The starting design is a nanobody that lies against the helices of a bacterial DUF2203 domain-containing protein, touching them with its framework as well as its three CDR loops. All structures and binding outcomes here are computed predictions, with no assay behind them.

Target: MPPRFFTLEEANSLLPTIEALVRCLVATRQELREHQQVLGEFRARASRDGGVLPGSGIAQAKTESARLLAEIHEGVREIESRGCVVKDLDQGLVDFLARRGRGQVYLCWRLGEPEIRYWHGLEEGFAGRKPLEDDPAE

Starting nanobody: QVQLVESGGGLVQAGGSLRLSCAASGFTSSAVLVAWYRQAPGKEREWVAAINTSTGSAKYADSVKGRFTISRDNAKNTVYLQMNSLKPEDTAVYYCYVLDDGGYWGQGTQVTVSA

The predicted pose of the binder on its target:
């Protein structure tokens, strides 16, 4: 599929949508980590105790983990179907491909930022992001 | 034409409860997500909660988790926000945001929590 290019105005207009989806993803990932921790504890205990597992707690944690993983996959697809790139679910980083002169850059947004104020090159990550030059004359 | 109507706001003392409603009409397809946002005077708009309309899965901001419950009634095309144990810092205009093929905002409903 060819990539979608955003103007700054297009990307900013999509932010309420992206934020709502990213907020759900961040919450879902935290929930998943909690269930995965439970499973890890049960597996460690079962290894020490000769293989008898506490059945109802493990089954519930497995069921919830599968449901939450599916929600994460669907949430990422929903964001990316709009042309965005999810870069980091834990920090809530989303990039928007944009044109800059004859080249390409990412408009960079982090969860909690009220608008897009930064960019970076395609080979640079969040650490390399630079303020947008915000002179309206340009 | 898509119309969103929030209602249920008002004045309440700290510790009290309110139930907000977001009634939707004019949609041509099923919504993907319904979210509540709020904005206090002089502050940025803040995400509060969201519900996936097909699965019913609900997610909450840390600041309201355990106190607020989002739910839906698909037959009425209405999403509710039950707000319990309200605090003065919950004072804000509450907005419903509906994600369908595009995003749509309601006009907002005022919630005021007195000390």
């Amino acid at each position: 599929m060819p990539p979608r290019f955003f103007t700054l105005e297009e990307a900013n207009s999509l932010l309420p949508t992206i934020e709502a989806l990213v907020r759900c993803l961040v919450a879902t990932r935290q929930e998943l980590r909690e269930h995965q921790q439970v499973l890890g504890e049960f597996r460690a205990r079962a290894s020490r105790d000769g293989g008898v597992l506490p059945g109802s707690g493990i089954a519930q944690a497995k069921t919830e983990s599968a449901r939450l993983l599916a929600e994460i996959h669907e949430g990422v697809r929903e964001i990316e179907s709009r042309g965005c790139v999810v870069k980091d679910l834990d920090q809530g980083l989303v990039d928007f491909l944009a044109r800059r002169g004859r080249g390409q850059v990412y408009l960079c947004w982090r969860l909690g930022e009220p608008e897009i104020r930064y960019w970076h090159g395609l080979e640079e990550g969040f650490a390399g992001r630079k303020p947008l030059e915000d002179d309206p004359a340009e | 034409q898509v119309q969103l109507v929030e209602s249920g706001g008002g004045l309440v003392q700290a510790g009290g409860s309110l139930r907000l409603s977001c009634a939707a009409s004019g949609f041509t397809s099923s919504a993907v997500l319904v979210a509540w946002y709020r904005q206090a005077p002089g502050k940025e708009r803040e995400w509060v909660a969201a519900i996936n309309t097909s699965t019913g899965s609900a997610k909450y901001a840390d600041s309201v988790k355990g106190r607020f419950t989002i739910s839906r009634d698909n037959a009425k095309n209405t999403v509710y926000l039950q707000m319990n144990s309200l605090k003065p810092e919950d004072t804000a205009v509450y907005y419903c945001y509906v994600l369908d093929d595009g995003g749509y905002w309601g006009q907002g409903t005022q919630v005021t929590v007195s000390a």

Numbering is sequential along each chain and follows no antibody scheme. Binder Y37, Y97, L99 and W105 gather around target P16, T17, A20 and L21, while binder K59 forms salt bridges with target E31 and E71. Each mutant alters the baseline, the best nanobody so far.

The first mutant changes L to P at position 33 in CDR1 and L to F at position 99 in CDR3. L33 rests on target A20, and L99 on target T17, L21 and R82. Predicted binding is stronger, and this becomes the baseline. P33 makes no lasting contact, while F99 trades target R82 for A20, perhaps covering that hydrophobic patch better.

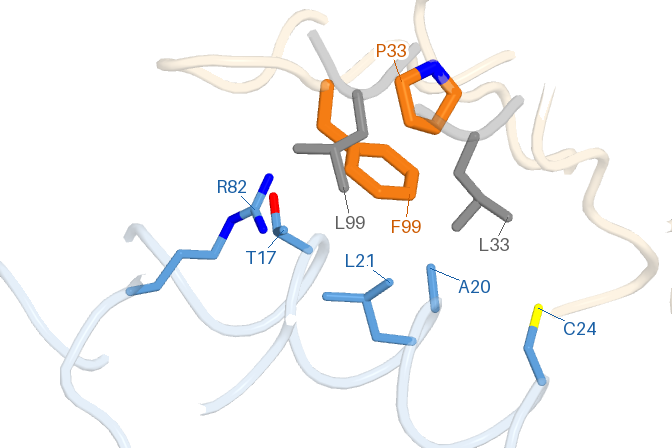
L to P at position 33 and L to F at position 99 near target A20 and L21, with old side chains gray, new ones orange and target residues blue. Here and below, any dashes link polar atoms that lie close in one sampled model; the text counts only contacts that most of the models share.

Next come F to L at position 99, removing the ring from target T17, A20 and L21, and G to R at position 102, a CDR3 site without stable contacts. The mutant ranks worse. L99 misses target A20 and L21, R102 finds no partner, and binder R45 loses its salt bridge to target E19. Poorer hydrophobic packing may contribute.

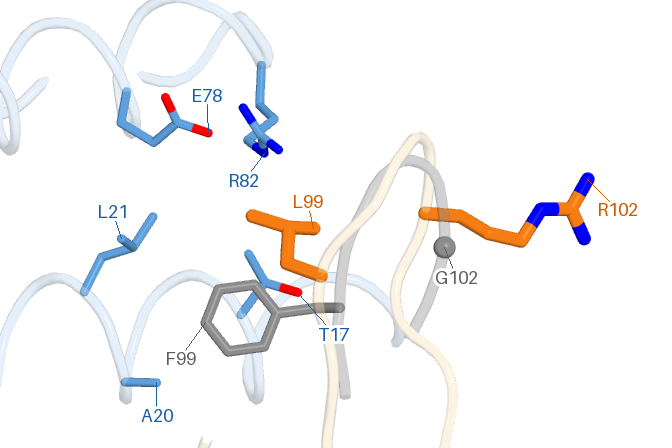
F to L at position 99 and G to R at position 102, with target T17, A20 and L21.

Another mutant combines S to T at position 57, K to H at position 59, Y to W at position 97 and F to M at position 99. In CDR2, S57 and K59 engage target E71; in CDR3, Y97 hydrogen-bonds to target T17 and F99 covers target A20. Predicted affinity falls sharply, and the nanobody cannot be placed reliably. Losing lysine's charge and tyrosine's hydroxyl is a plausible cause.

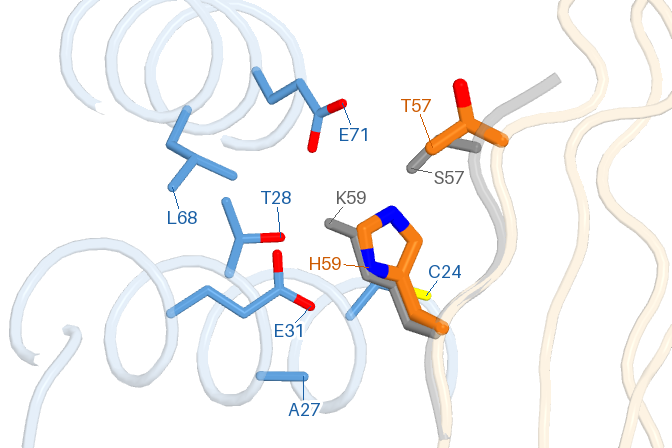
S to T at position 57 and K to H at position 59, overlaid on the earlier pose near target E31 and E71.

A to Y at position 50, N to D at position 52, Y to G at position 97 and D to W at position 100 follow together. A50 grazes target C24, N52 has no regular partner, Y97 lies on target P16 and T17, and D100's backbone bonds to target R82. The set is predicted to be severely damaging, leaving no dependable binding geometry. Glycine may leave a hole where the tyrosine ring sits.

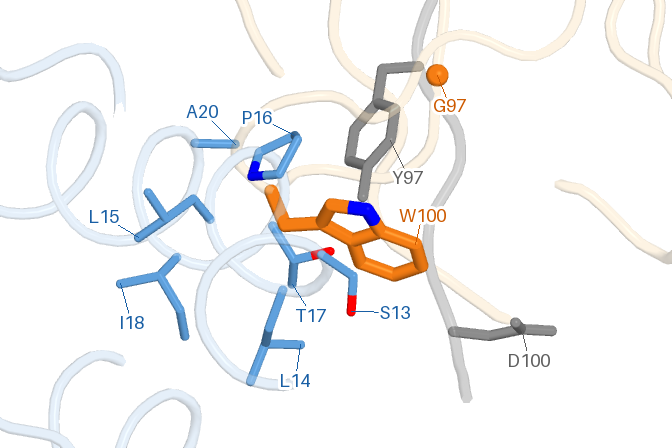
Y to G at position 97 and D to W at position 100, overlaid on the earlier pose near target P16 and T17.

G to S at position 56 and G to P at position 102 replace two loop glycines without lasting contacts. The modelled interface improves, and both mutations are kept. Neither new residue steadily touches the target, but binder D100 gains a backbone hydrogen bond to target T17, and binder D101 a salt bridge to target R4. Proline may stiffen CDR3 in a useful shape.

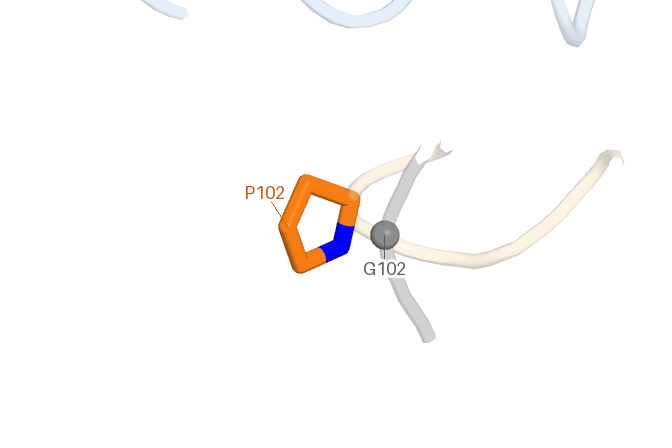
G to P at position 102, with no target residue near enough to draw.

V to I at position 34 and T to I at position 55 also alter residues without stable contacts. They are predicted to be tolerated, and the baseline stands. I55 leans on target E71, whose hydrogen bond passes from binder S57 to S56, apparently an even exchange.

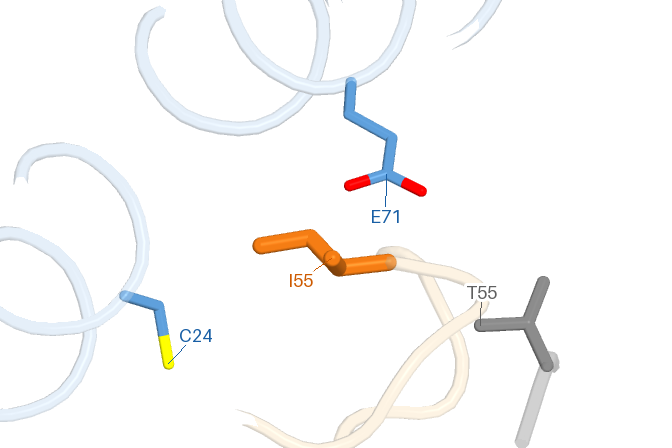
T to I at position 55 near target C24 and E71, with the old binder overlaid on the new pose.

The next mutant carries S to N at position 57, F to Y at position 99, D to N at position 100 and D to T at position 101. The old residues engage target E71, A20, T17 and R4, respectively. Predicted binding is weaker. N57 and Y99 retain their partners and T101 bonds to target R82, but the salt bridge to target R4 and two backbone-mediated bonds with target T17 disappear, probably outweighing that gain.

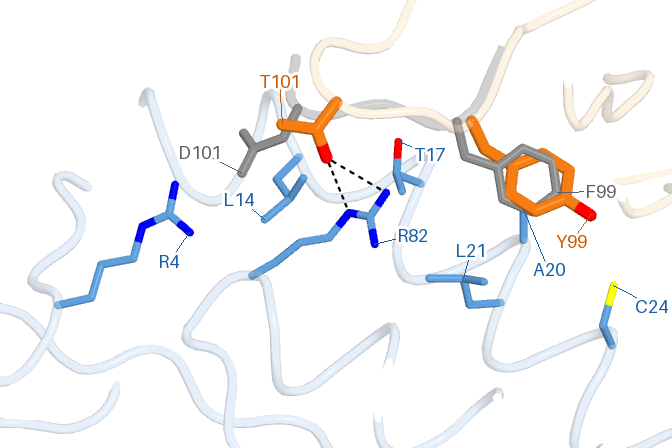
F to Y at position 99 and D to T at position 101, with target R4, T17 and R82.

S to A at position 57 and D to Y at position 100 replace residues hydrogen-bonded to target E71 and T17, respectively. The modelled interface deteriorates. Both bonds vanish: alanine lacks a hydroxyl, and the bulky tyrosine may displace the loop's backbone.

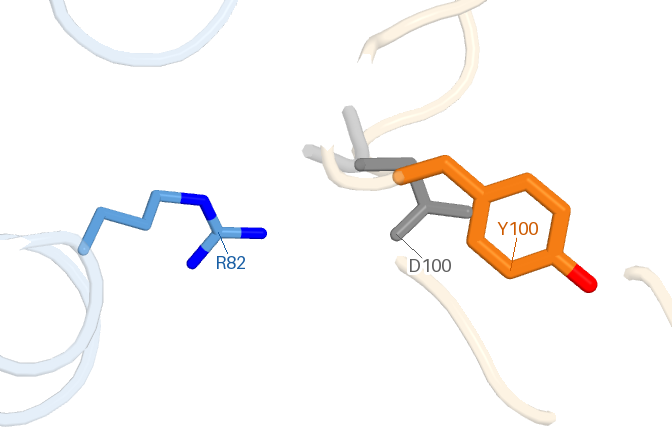
D to Y at position 100 beside target R82.

S to N at position 57 returns, alongside G to E at position 103 in CDR3. S57 bonds to target E71, and G103 brushes target T17. This mutant ranks far worse and has no trustworthy placement. Since N57 keeps its bond in the earlier mutant, suspicion falls on glutamate, which may not fit where glycine does.

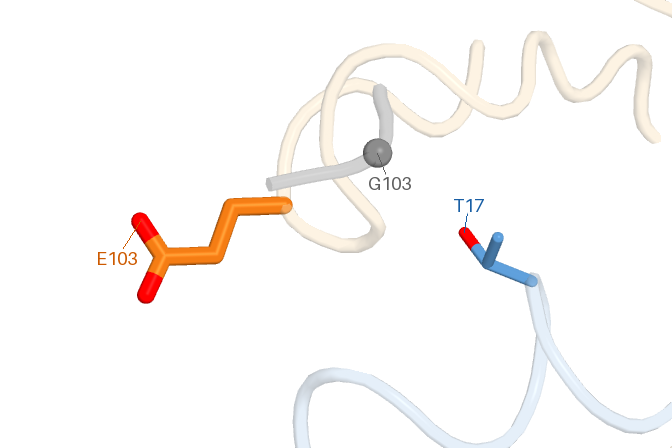
G to E at position 103, overlaid on the earlier pose near target T17.

Then come A to Y at position 50, K to F at position 59, Y to N at position 97 and G to L at position 103. A50 and G103 skim the target, K59 pairs with target E31 and E71, and Y97 holds target T17. Predicted binding is much weaker, and no convincing complex forms. Phenylalanine cannot make salt bridges, and enlarging the two small residues may add crowding.

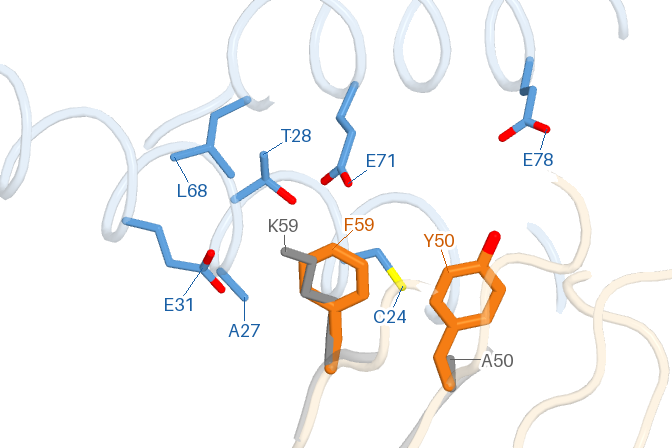
A to Y at position 50 and K to F at position 59, overlaid on the earlier pose near target C24, E31 and E71.

A related mutant has A to M at position 50, K to R at position 59, Y to H at position 97 and D to F at position 101. The originals meet target C24, E31, T17 and R4, respectively. Predicted affinity falls steeply, leaving the nanobody's orientation uncertain. Keeping a positive charge at position 59 is evidently not enough here, though no single mutation can be blamed.

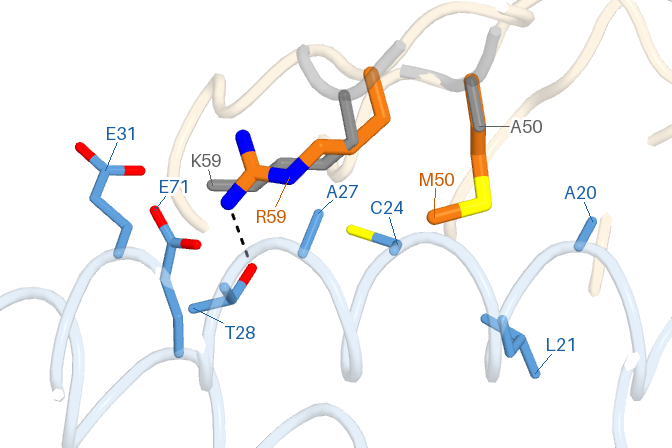
A to M at position 50 and K to R at position 59, with target C24, E31 and E71.

V to I at position 34 and T to I at position 55 reappear with N to R at position 52 and F to L at position 99. V34 and T55 lack steady partners, N52 now hydrogen-bonds to target E78, and F99 covers target A20 and L21. Predicted affinity rises, and all four enter the baseline. R52 forms salt bridges with target E71 and E78, although binder S57 loses its bond. This time L99 reaches target A20 and L21 as well as T17. Because the isoleucines alone change little, the long, positive arginine between two glutamates is the likeliest contributor.

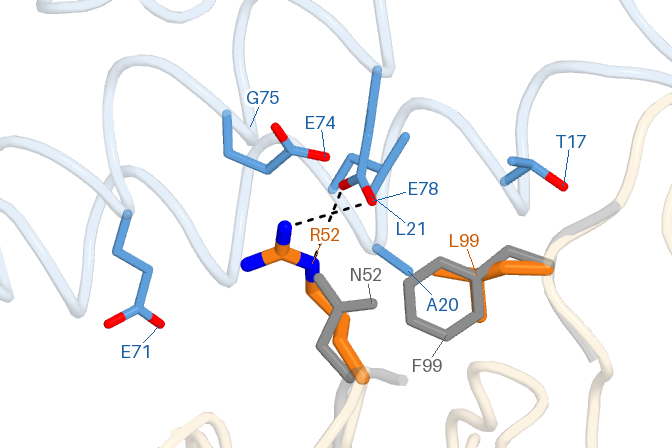
N to R at position 52 and F to L at position 99, with target A20, L21, E71 and E78.

S to A at position 56 accompanies D to P at position 100. S56 lightly touches target R67 and E71, while D100's backbone bonds to target T17. The pair is predicted to be damaging. That bond goes, as do binder Y97's bond to the backbone of target T17 and binder D101's salt bridge. Proline lacks an amide hydrogen and may also distort the loop.

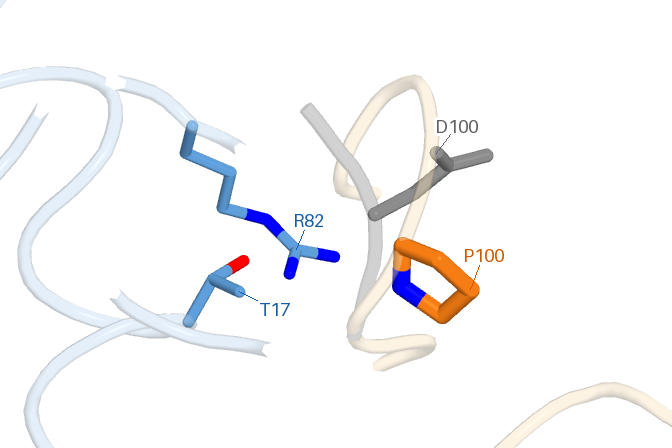
D to P at position 100 near target T17 and R82.

L to I at position 99 and D to L at position 100 alter neighbors that both touch target T17, with L99 also on target A20 and L21. The mutant ranks worse. I99 misses target A20, L100 lacks the backbone bond, and the salt bridges to target R4 and E19 break, suggesting that the nanobody sits less snugly.

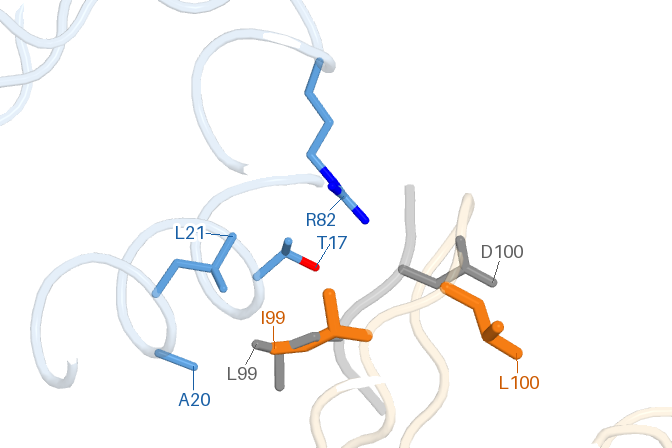
L to I at position 99 and D to L at position 100, with target T17, A20 and L21.

S to G at position 56 and D to G at position 100 strip the side chains from residues that graze target E71 and bond to target T17, respectively. Predicted binding is about the same, so the baseline stays. G100 preserves the backbone bond, suggesting that loop geometry matters more here than aspartate's charge.

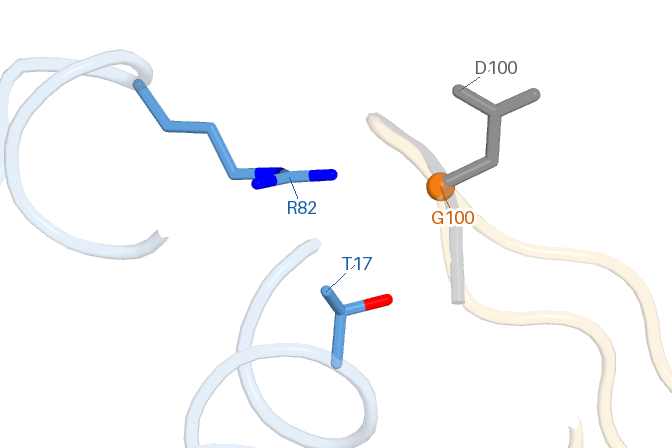
D to G at position 100 near target T17 and R82.

The best design carries P33, I34, R52, I55, S56 and P102, with leucine restored at position 99. It ranks far better than the start, and its interface is confidently predicted.

Final nanobody: QVQLVESGGGLVQAGGSLRLSCAASGFTSSAVPIAWYRQAPGKEREWVAAIRTSISSAKYADSVKGRFTISRDNAKNTVYLQMNSLKPEDTAVYYCYVLDDPGYWGQGTQVTVSA

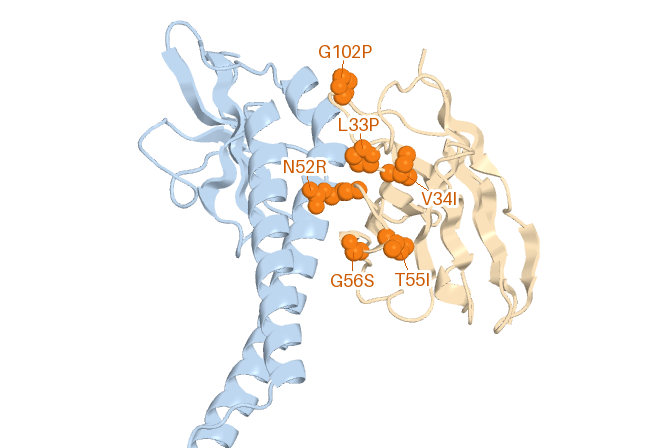
The final complex, with the target pale blue, the binder pale orange and side chains that differ from the start as orange spheres.

The predictions favor a binder with aromatic Y37, W47, Y97 and W105 around target P16, T17 and A20, and a hydrophobic leucine or phenylalanine at position 99 that reaches target A20 and L21. They also favor matched charges: binder R52 and K59 against target E31, E71 and E78, binder R45 against target E19, and binder D101 against target R4. In CDR3, P102 may help set the loop's shape, while aspartate or glycine at position 100 preserves the backbone bond to target T17. They disfavor proline or bulky residues at position 100, replacing Y97 or K59, and enlarging A50 or G103, although each warning rests on mutants with several changes.